The target is a NUDIX domain-containing protein from Candidatus Saccharibacteria.

Target sequence: MKPEIESSFIYNKQKILANWYTVTTKSRIPDLPWQQVYAIGNLNGQVPLITSLTCEKEFNLPGGRTEPGETIEQTIAREMIEECNMRVIEWQPLGYQHLTEPDGKQIFQFRVYAKLEKIGKFVNDPGGGVIKNTMVDLSQVNPLIKYGEIGERMVKLAKKYFTDERSCLEK

Starting minibinder: MSLYNKKVKVMNVEELKKEAEKLKKELEKSPLYQEVKDHIKRLLKEAQESDDKKKIRRVVKSSHKQLTNPYQFKGFKK

Folding the sequences together gives this model.
Amino acid sequence: MKPEIESSFIYNKQKILANWYTVTTKSRIPDLPWQQVYAIGNLNGQVPLITSLTCEKEFNLPGGRTEPGETIEQTIAREMIEECNMRVIEWQPLGYQHLTEPDGKQIFQFRVYAKLEKIGKFVNDPGGGVIKNTMVDLSQVNPLIKYGEIGERMVKLAKKYFTDERSCLEK
Amino acid sequence: MSLYNKKVKVMNVEELKKEAEKLKKELEKSPLYQEVKDHIKRLLKEAQESDDKKKIRRVVKSSHKQLTNPYQFKGFKK
Repeated sequence: MKPEIESSFIYNKQKILANWYTVTTKSRIPDLPWQQVYAIGNLNGQVPLITSLTCEKEFNLPGGRTEPGETIEQTIAREMIEECNMRVIEWQPLGYQHLTEPDGKQIFQFRVYAKLEKIGKFVNDPGGGVIKNTMVDLSQVNPLIKYGEIGERMVKLAKKYFTDERSCLEK
Repeated sequence: MSLYNKKVKVMNVEELKKEAEKLKKELEKSPLYQEVKDHIKRLLKEAQESDDKKKIRRVVKSSHKQLTNPYQFKGFKK
């Protein structure tokens, strides 16, 4: 299968290949070794971004490493509780990034849209000083996460779920 | 809670300091930028020196997340 986006970036003087594959139907998700899952989340029209104690200057999508036996859904549900204090009430696939390091190591990172609800009151620092949340409009996600063309594609794919949610709320 | 975070939650101060040393060694092997590695080592050292269990745990958890998700938090210079 040919990637929709073929790209690369330099990370610590090494060229990392980064390919994007759009997958918007759950039954079409390939059986690949998903090492990580990240979300464009929607809490009442706003998107949680995270920063961490060891990397305070970078905004990123919430998510992380899969654990043994976890599905994509289980991974993102666990990570959203842990990093954002939010429950996933529904999710849809967006696609995945396939990274290849110079030595041939491959990393498969899945991306989802996630409709969210708060667990109690909003908590800016649910990790007790480890992970901080910042709620932003969808239009601010790409300028902040700086994922380039792949980030633009992810946000474009997710946008319809924000439009449908807004339309429903407004009637 | 992640398996790693559950493991770290029940560690005492001495176990957390030992885990911090383990993470420093793993940082040396990691593809992270040297400036990022140095920053994390400094945070780990400061936390260990505090003898504050909660503070050491926080830095250990954040360091581990960054080591196991290197392309999520890249530490790019702007």

All structures here were modeled, and every verdict on binding is a prediction drawn from the modeled interface, not a measurement.

## Step 1: Ser2Ala and Lys65Glu

Ser2Ala with Lys65Glu ranked far below the starting design, which remained the baseline. In the binder's fourth helix, Lys65 had formed salt bridges with target Glu79 and Glu83 and hydrogen-bonded to the Gly63 backbone. Glutamate instead put negative charge beside Glu83, a likely source of repulsion. Ala2 also lost serine's backbone hydrogen bond to target Glu82, so either mutation may have contributed.

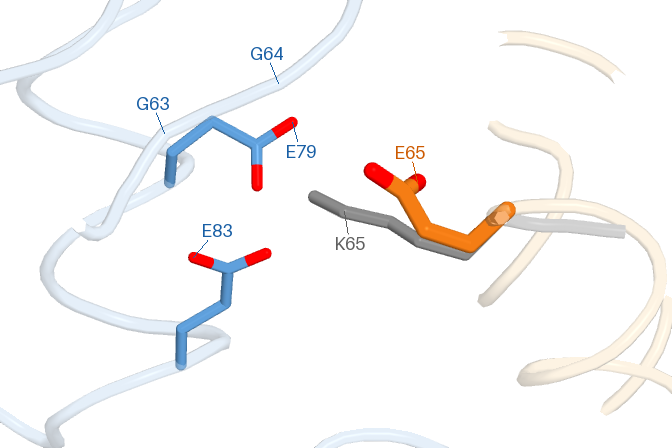
Lys65Glu near target Gly63, Glu79 and Glu83, with the old side chain gray, the new one orange and target residues blue. Here and below, any dashes link polar atoms that lie close in one sampled model; the text follows the consensus of the predictions, so the two can differ.

## Step 2: Lys61Arg

Lys61Arg was predicted to be tolerated, with no gain, and was not kept. Arginine preserved the charge in the fourth helix and rested against target Val130, which lysine had only grazed. Elsewhere, binder Phe76 lost its contact with target Tyr11.

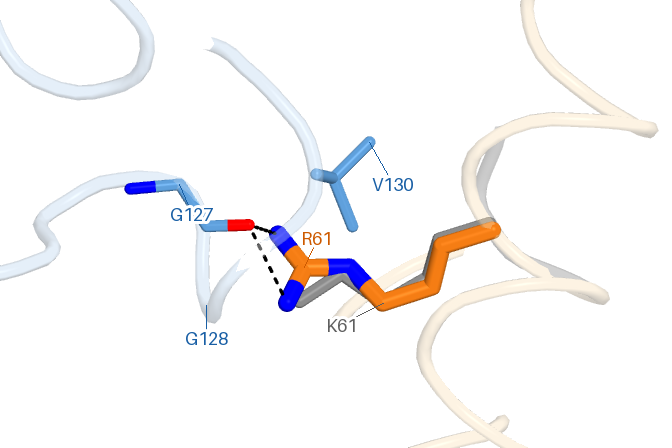
Lys61Arg beside target Gly127, Gly128 and Val130.

## Step 3: Pro31Asn and Val36Leu

Together, Pro31Asn and Val36Leu ranked higher and became the baseline. Loop residue Asn31 kept proline's backbone hydrogen bond to target Asn12 but gave up its packing against Tyr11. In the third helix, Leu36 just reached target Thr54, where valine had made no lasting contact, and binder Gln66 gained a hydrogen bond to target Ser52. These small shifts did not clearly explain the improvement.

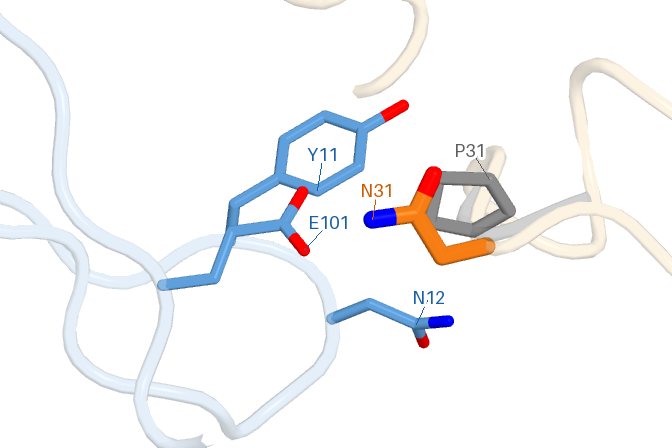
Pro31Asn with target Tyr11, Asn12 and Glu101.

## Step 4: Ser2Glu and Pro70Ser

Ser2Glu and Pro70Ser were predicted to be highly damaging and were dropped. Glu2 gained a salt bridge to target Arg78 but sat close to Glu67, Glu79 and Glu82, whose repulsion may have outweighed it. Ser70 kept a backbone hydrogen bond to target Gln109 and added one to Gln36, although losing proline may have loosened the binder's loop.

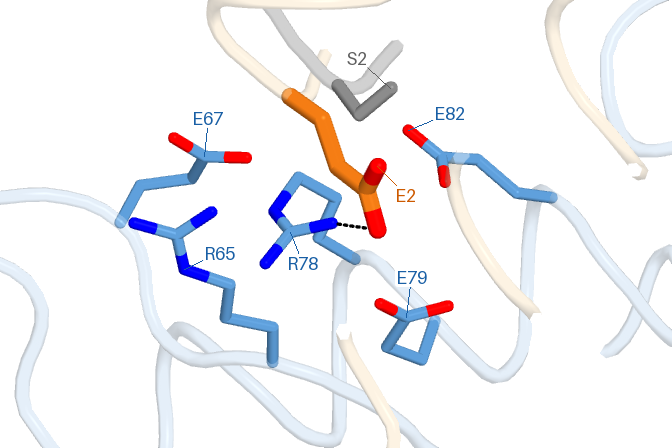
Ser2Glu among target Glu67, Arg78, Glu79 and Glu82.

## Step 5: His39Phe and Arg58Leu

Combining His39Phe with Arg58Leu ranked much lower, leaving the baseline unchanged. In the fourth helix, Arg58 had hydrogen-bonded to the backbone of target Gly128 and lain against Gly129 and Val130, while His39 in the third helix had only brushed Thr54. Leucine cannot form that side-chain bond, but the variant could not be placed reliably on the target, so the cause stayed uncertain.

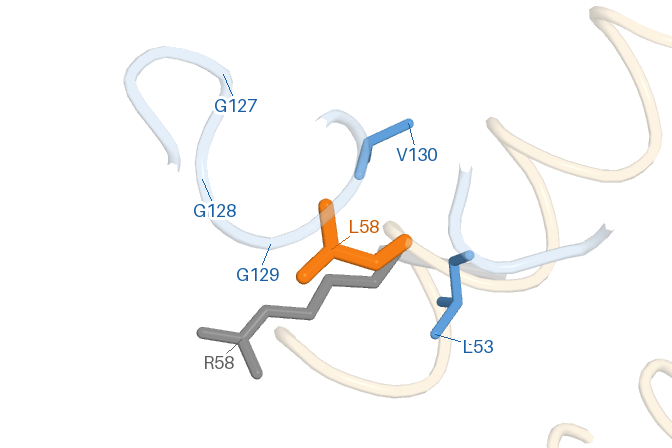
Arg58Leu near target Gly128, Gly129 and Val130, with the variant overlaid on the earlier design's pose.

## Step 6: Gln72Arg

Gln72Arg was predicted to be advantageous and was carried forward. In the binder's C-terminal loop, glutamine had packed against target Tyr38 and Asn60. Arginine kept the Tyr38 contact, hydrogen-bonded to the backbones of Leu61 and Gly63, and formed a salt bridge with Glu83. Its length and charge apparently suited this acidic site, where it took over the Gly63 bond from binder Lys65.

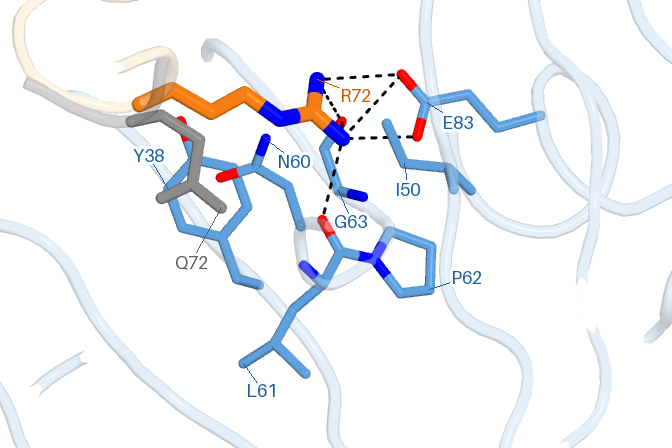
Gln72Arg with target Tyr38, Leu61, Gly63 and Glu83.

## Step 7: Lys61Arg and Lys65Val

The design with Lys61Arg and Lys65Val ranked higher, and both mutations entered the baseline. Lys61 had touched target Val130, whereas arginine lay along Gly127 and Gly128 and hydrogen-bonded to the Gly127 backbone. Val65 made no steady contact, surrendering the salt bridges to target Glu79 and Glu83, which were perhaps dispensable once binder Arg72 engaged Glu83. Lys61Arg had been neutral in step 2, but on a different baseline, so neither mutation could be credited alone.

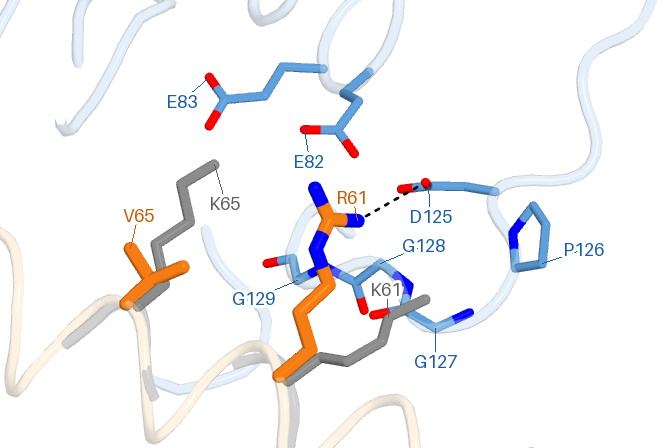
Lys61Arg and Lys65Val near target Glu82, Glu83, Gly127 and Gly128.

## Step 8: Tyr71His and Phe73His

Tyr71His with Phe73His ranked far lower and was discarded. In the C-terminal loop, His71 kept tyrosine's hydrogen bond to target Glu101 and its packing on Phe9, Tyr11, Ile16 and Leu99, but no longer reached Ile107. His73 still touched target Glu58 and Asn60 but lost Ser52 and Cys55. The smaller, more polar rings probably covered these surfaces less well.

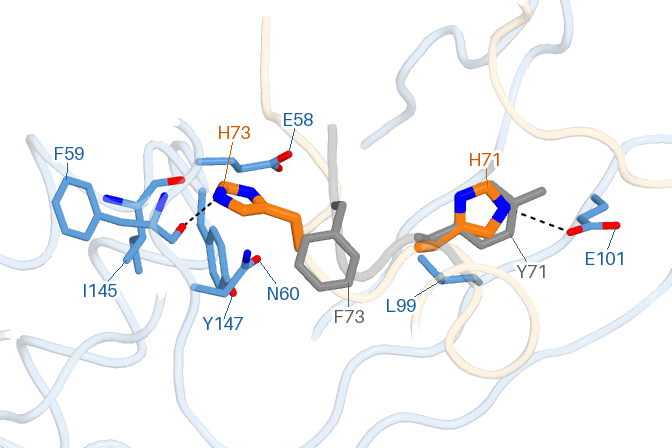
Tyr71His and Phe73His with target Glu58, Asn60, Leu99 and Glu101.

## Step 9: His39Thr and Arg58Tyr

His39Thr and Arg58Tyr were predicted to be severely damaging, so neither was kept. Thr39 rested on target Thr54 as histidine had. Arg58 by now only skimmed the target, while tyrosine packed against Gly129 and Val130 and hydrogen-bonded to the Gly129 backbone. However, binder Arg61 lost its bond to target Gly127, and Ser62 lost bonds to Ser52 and the Thr54 backbone. The ring may have gained its contacts at its neighbors' expense.

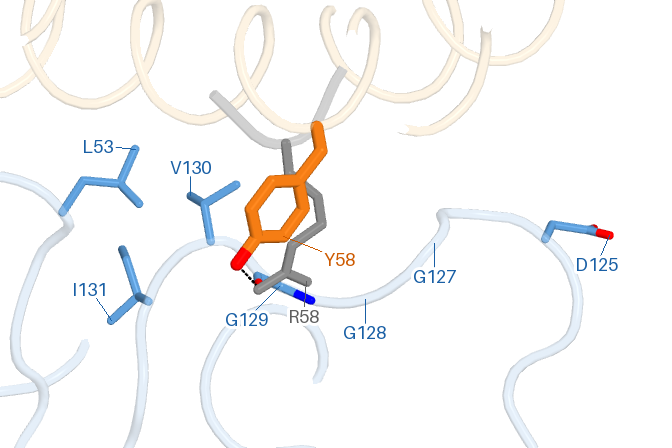
Arg58Tyr beside target Gly128, Gly129 and Val130.

## Step 10: Thr68Val

Thr68Val ranked lower, and the baseline stood. At the end of the fourth helix, Thr68 had made backbone hydrogen bonds to target Gln35 and Arg65, whereas valine merely leaned on Arg65. Binder Asn69 also lost its bond to target Tyr38. Since the side chains are similar in shape, the hydroxyl may have helped position the backbone entering the loop.

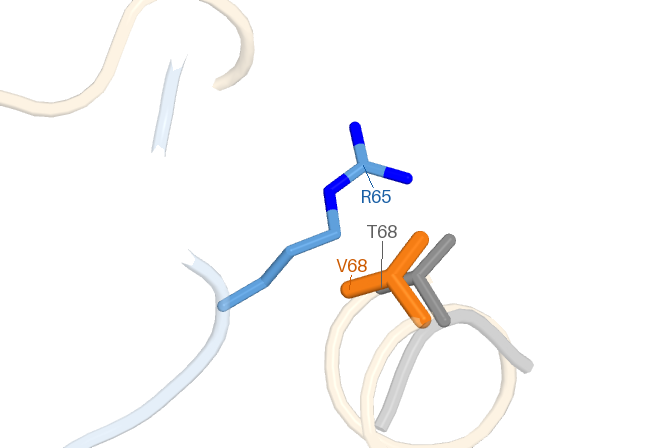
Thr68Val next to target Arg65.

## Step 11: Asn5Asp and Arg58Leu

Asn5Asp paired with Arg58Leu ranked well below the baseline and was rejected. In the first helix, Asn5 had hydrogen-bonded to target Glu82, and aspartate replaced that bond with a like-charge encounter. Leu58 packed against target Val130, which arginine had only grazed. Repulsion was a plausible cause, though Arg58Leu had also featured in step 5's decline.

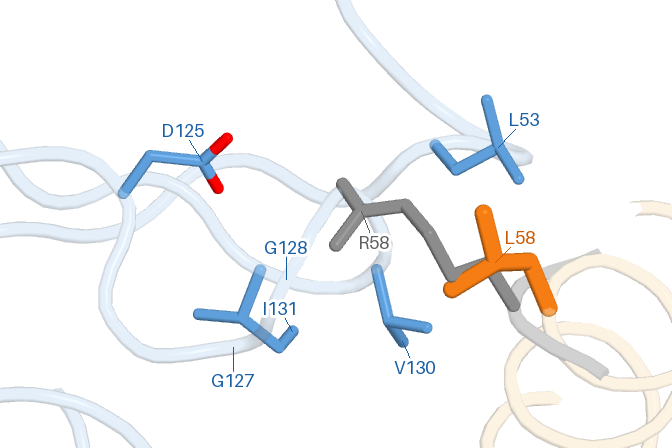
Arg58Leu near target Leu53, Gly128 and Val130.

## Step 12: Leu43Lys and Arg61Gly

Leu43Lys and Arg61Gly were predicted to be very damaging and went no further. In the third helix, Lys43 exchanged leucine's packing on target Thr54 for a salt bridge with Glu56. Gly61 lost arginine's hold on target Gly127 and scarcely reached Gly128. Glycine also tends to destabilize helices, and the new salt bridge apparently could not offset these costs.

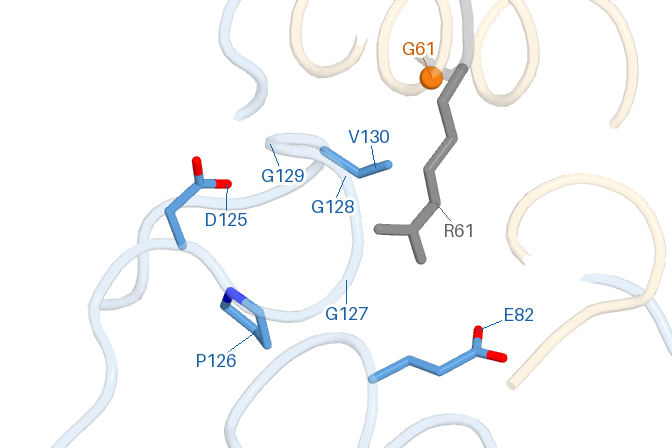
Arg61Gly facing target Gly127, Gly128 and Gly129.

## Step 13: Arg72Glu

Arg72Glu ranked much lower, so arginine stayed. Glutamate still packed against target Tyr38 and hydrogen-bonded to it, but lost the Glu83 salt bridge and the bonds to the Leu61 and Gly63 backbones. With step 6, this suggested that the site preferred a positively charged hydrogen-bond donor.

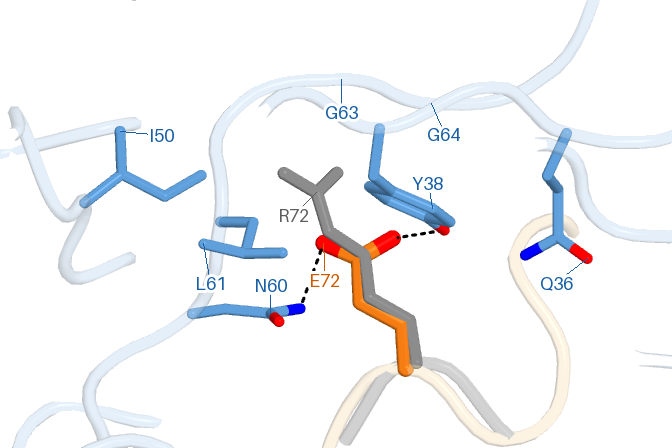
Arg72Glu with target Tyr38, Leu61 and Gly63.

## Step 14: Tyr33Ile and Arg57Met

Tyr33Ile with Arg57Met ranked about level with the baseline and was not adopted. Like tyrosine, loop residue Ile33 packed against target Tyr11 and Asn12, with a backbone hydrogen bond to Tyr11 replacing the bond to Asn12. An aromatic ring seemed unnecessary there. Neither residue at binder position 57, in the fourth helix, engaged the target steadily.

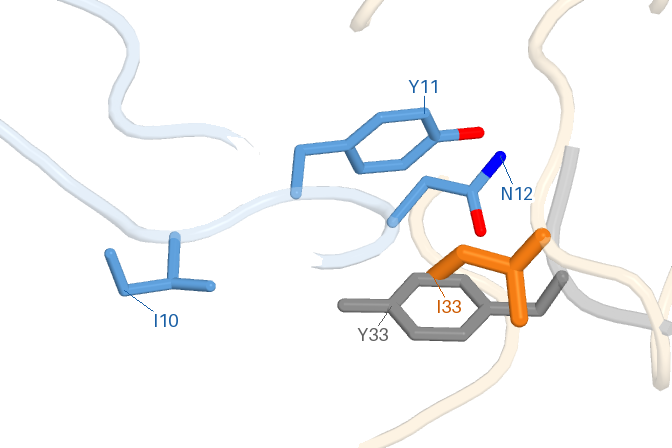
Tyr33Ile against target Ile10, Tyr11 and Asn12.

## Step 15: Leu3Ile and Ser62Ala

Leu3Ile and Ser62Ala were predicted to be tolerated but brought no advantage, and the baseline held. In the first helix, Ile3 reproduced leucine's packing and backbone bond with target Glu67. Ala62 lost serine's hydrogen bonds to target Ser52 and Thr54, touching only Leu53. Those bonds therefore looked dispensable, weakening their loss as an explanation for step 9.

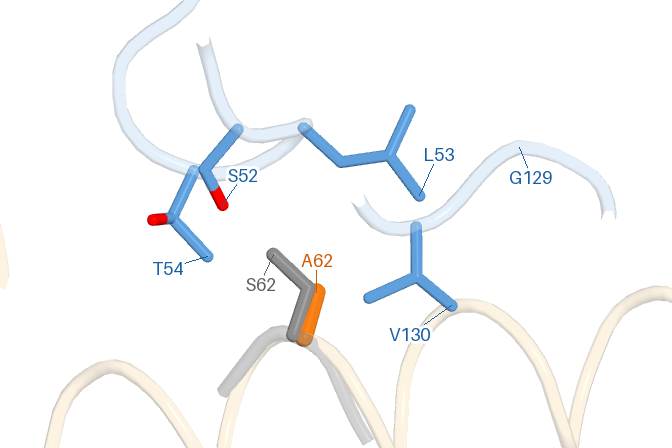
Ser62Ala near target Ser52, Leu53 and Thr54.

## What the predictions favored

The best design came from step 7 and carried Pro31Asn, Val36Leu, Lys61Arg, Lys65Val and Gln72Arg. It ranked far above the start, with a confidently modeled interface.

Final sequence: MSLYNKKVKVMNVEELKKEAEKLKKELEKSNLYQELKDHIKRLLKEAQESDDKKKIRRVVRSSHVQLTNPYRFKGFKK

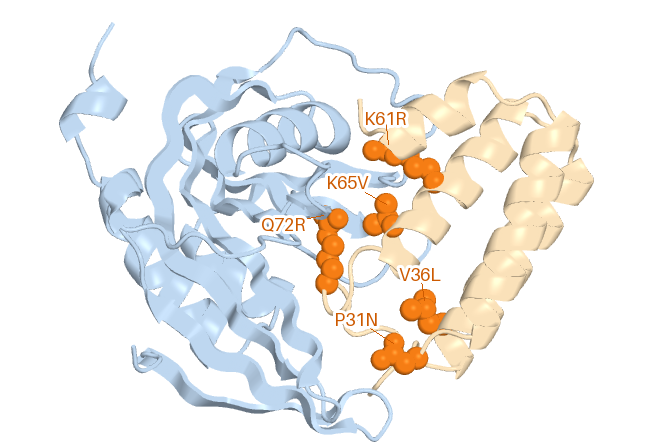
The final complex, with the target pale blue, the binder pale orange and side chains that differ from the start as orange spheres.

The binder's C-terminal loop and the preceding helix carried much of the interface. Single mutations gave the clearest preferences: arginine at position 72, reaching target Glu83 and nearby backbone, and threonine over valine at 68. Paired mutations pointed to large aromatics at binder position 71, against target Phe9, Tyr11, Ile16, Leu99 and Ile107, and at 73, against Cys55 and Asn60. They also supported arginine at 61 along the target's glycine-rich loop, and leucine at 43 against target Thr54. Binder positions 3, 33, 57 and 62 accepted the substitutions tried, and 65 could be uncharged with Arg61 and Arg72 present.

The predictions argued against acidic side chains at binder position 72 and, less directly, at 2, 5 and 65, all near target glutamates. They also favored keeping Arg58, since every variant lacking it ranked far lower, although it was never mutated alone.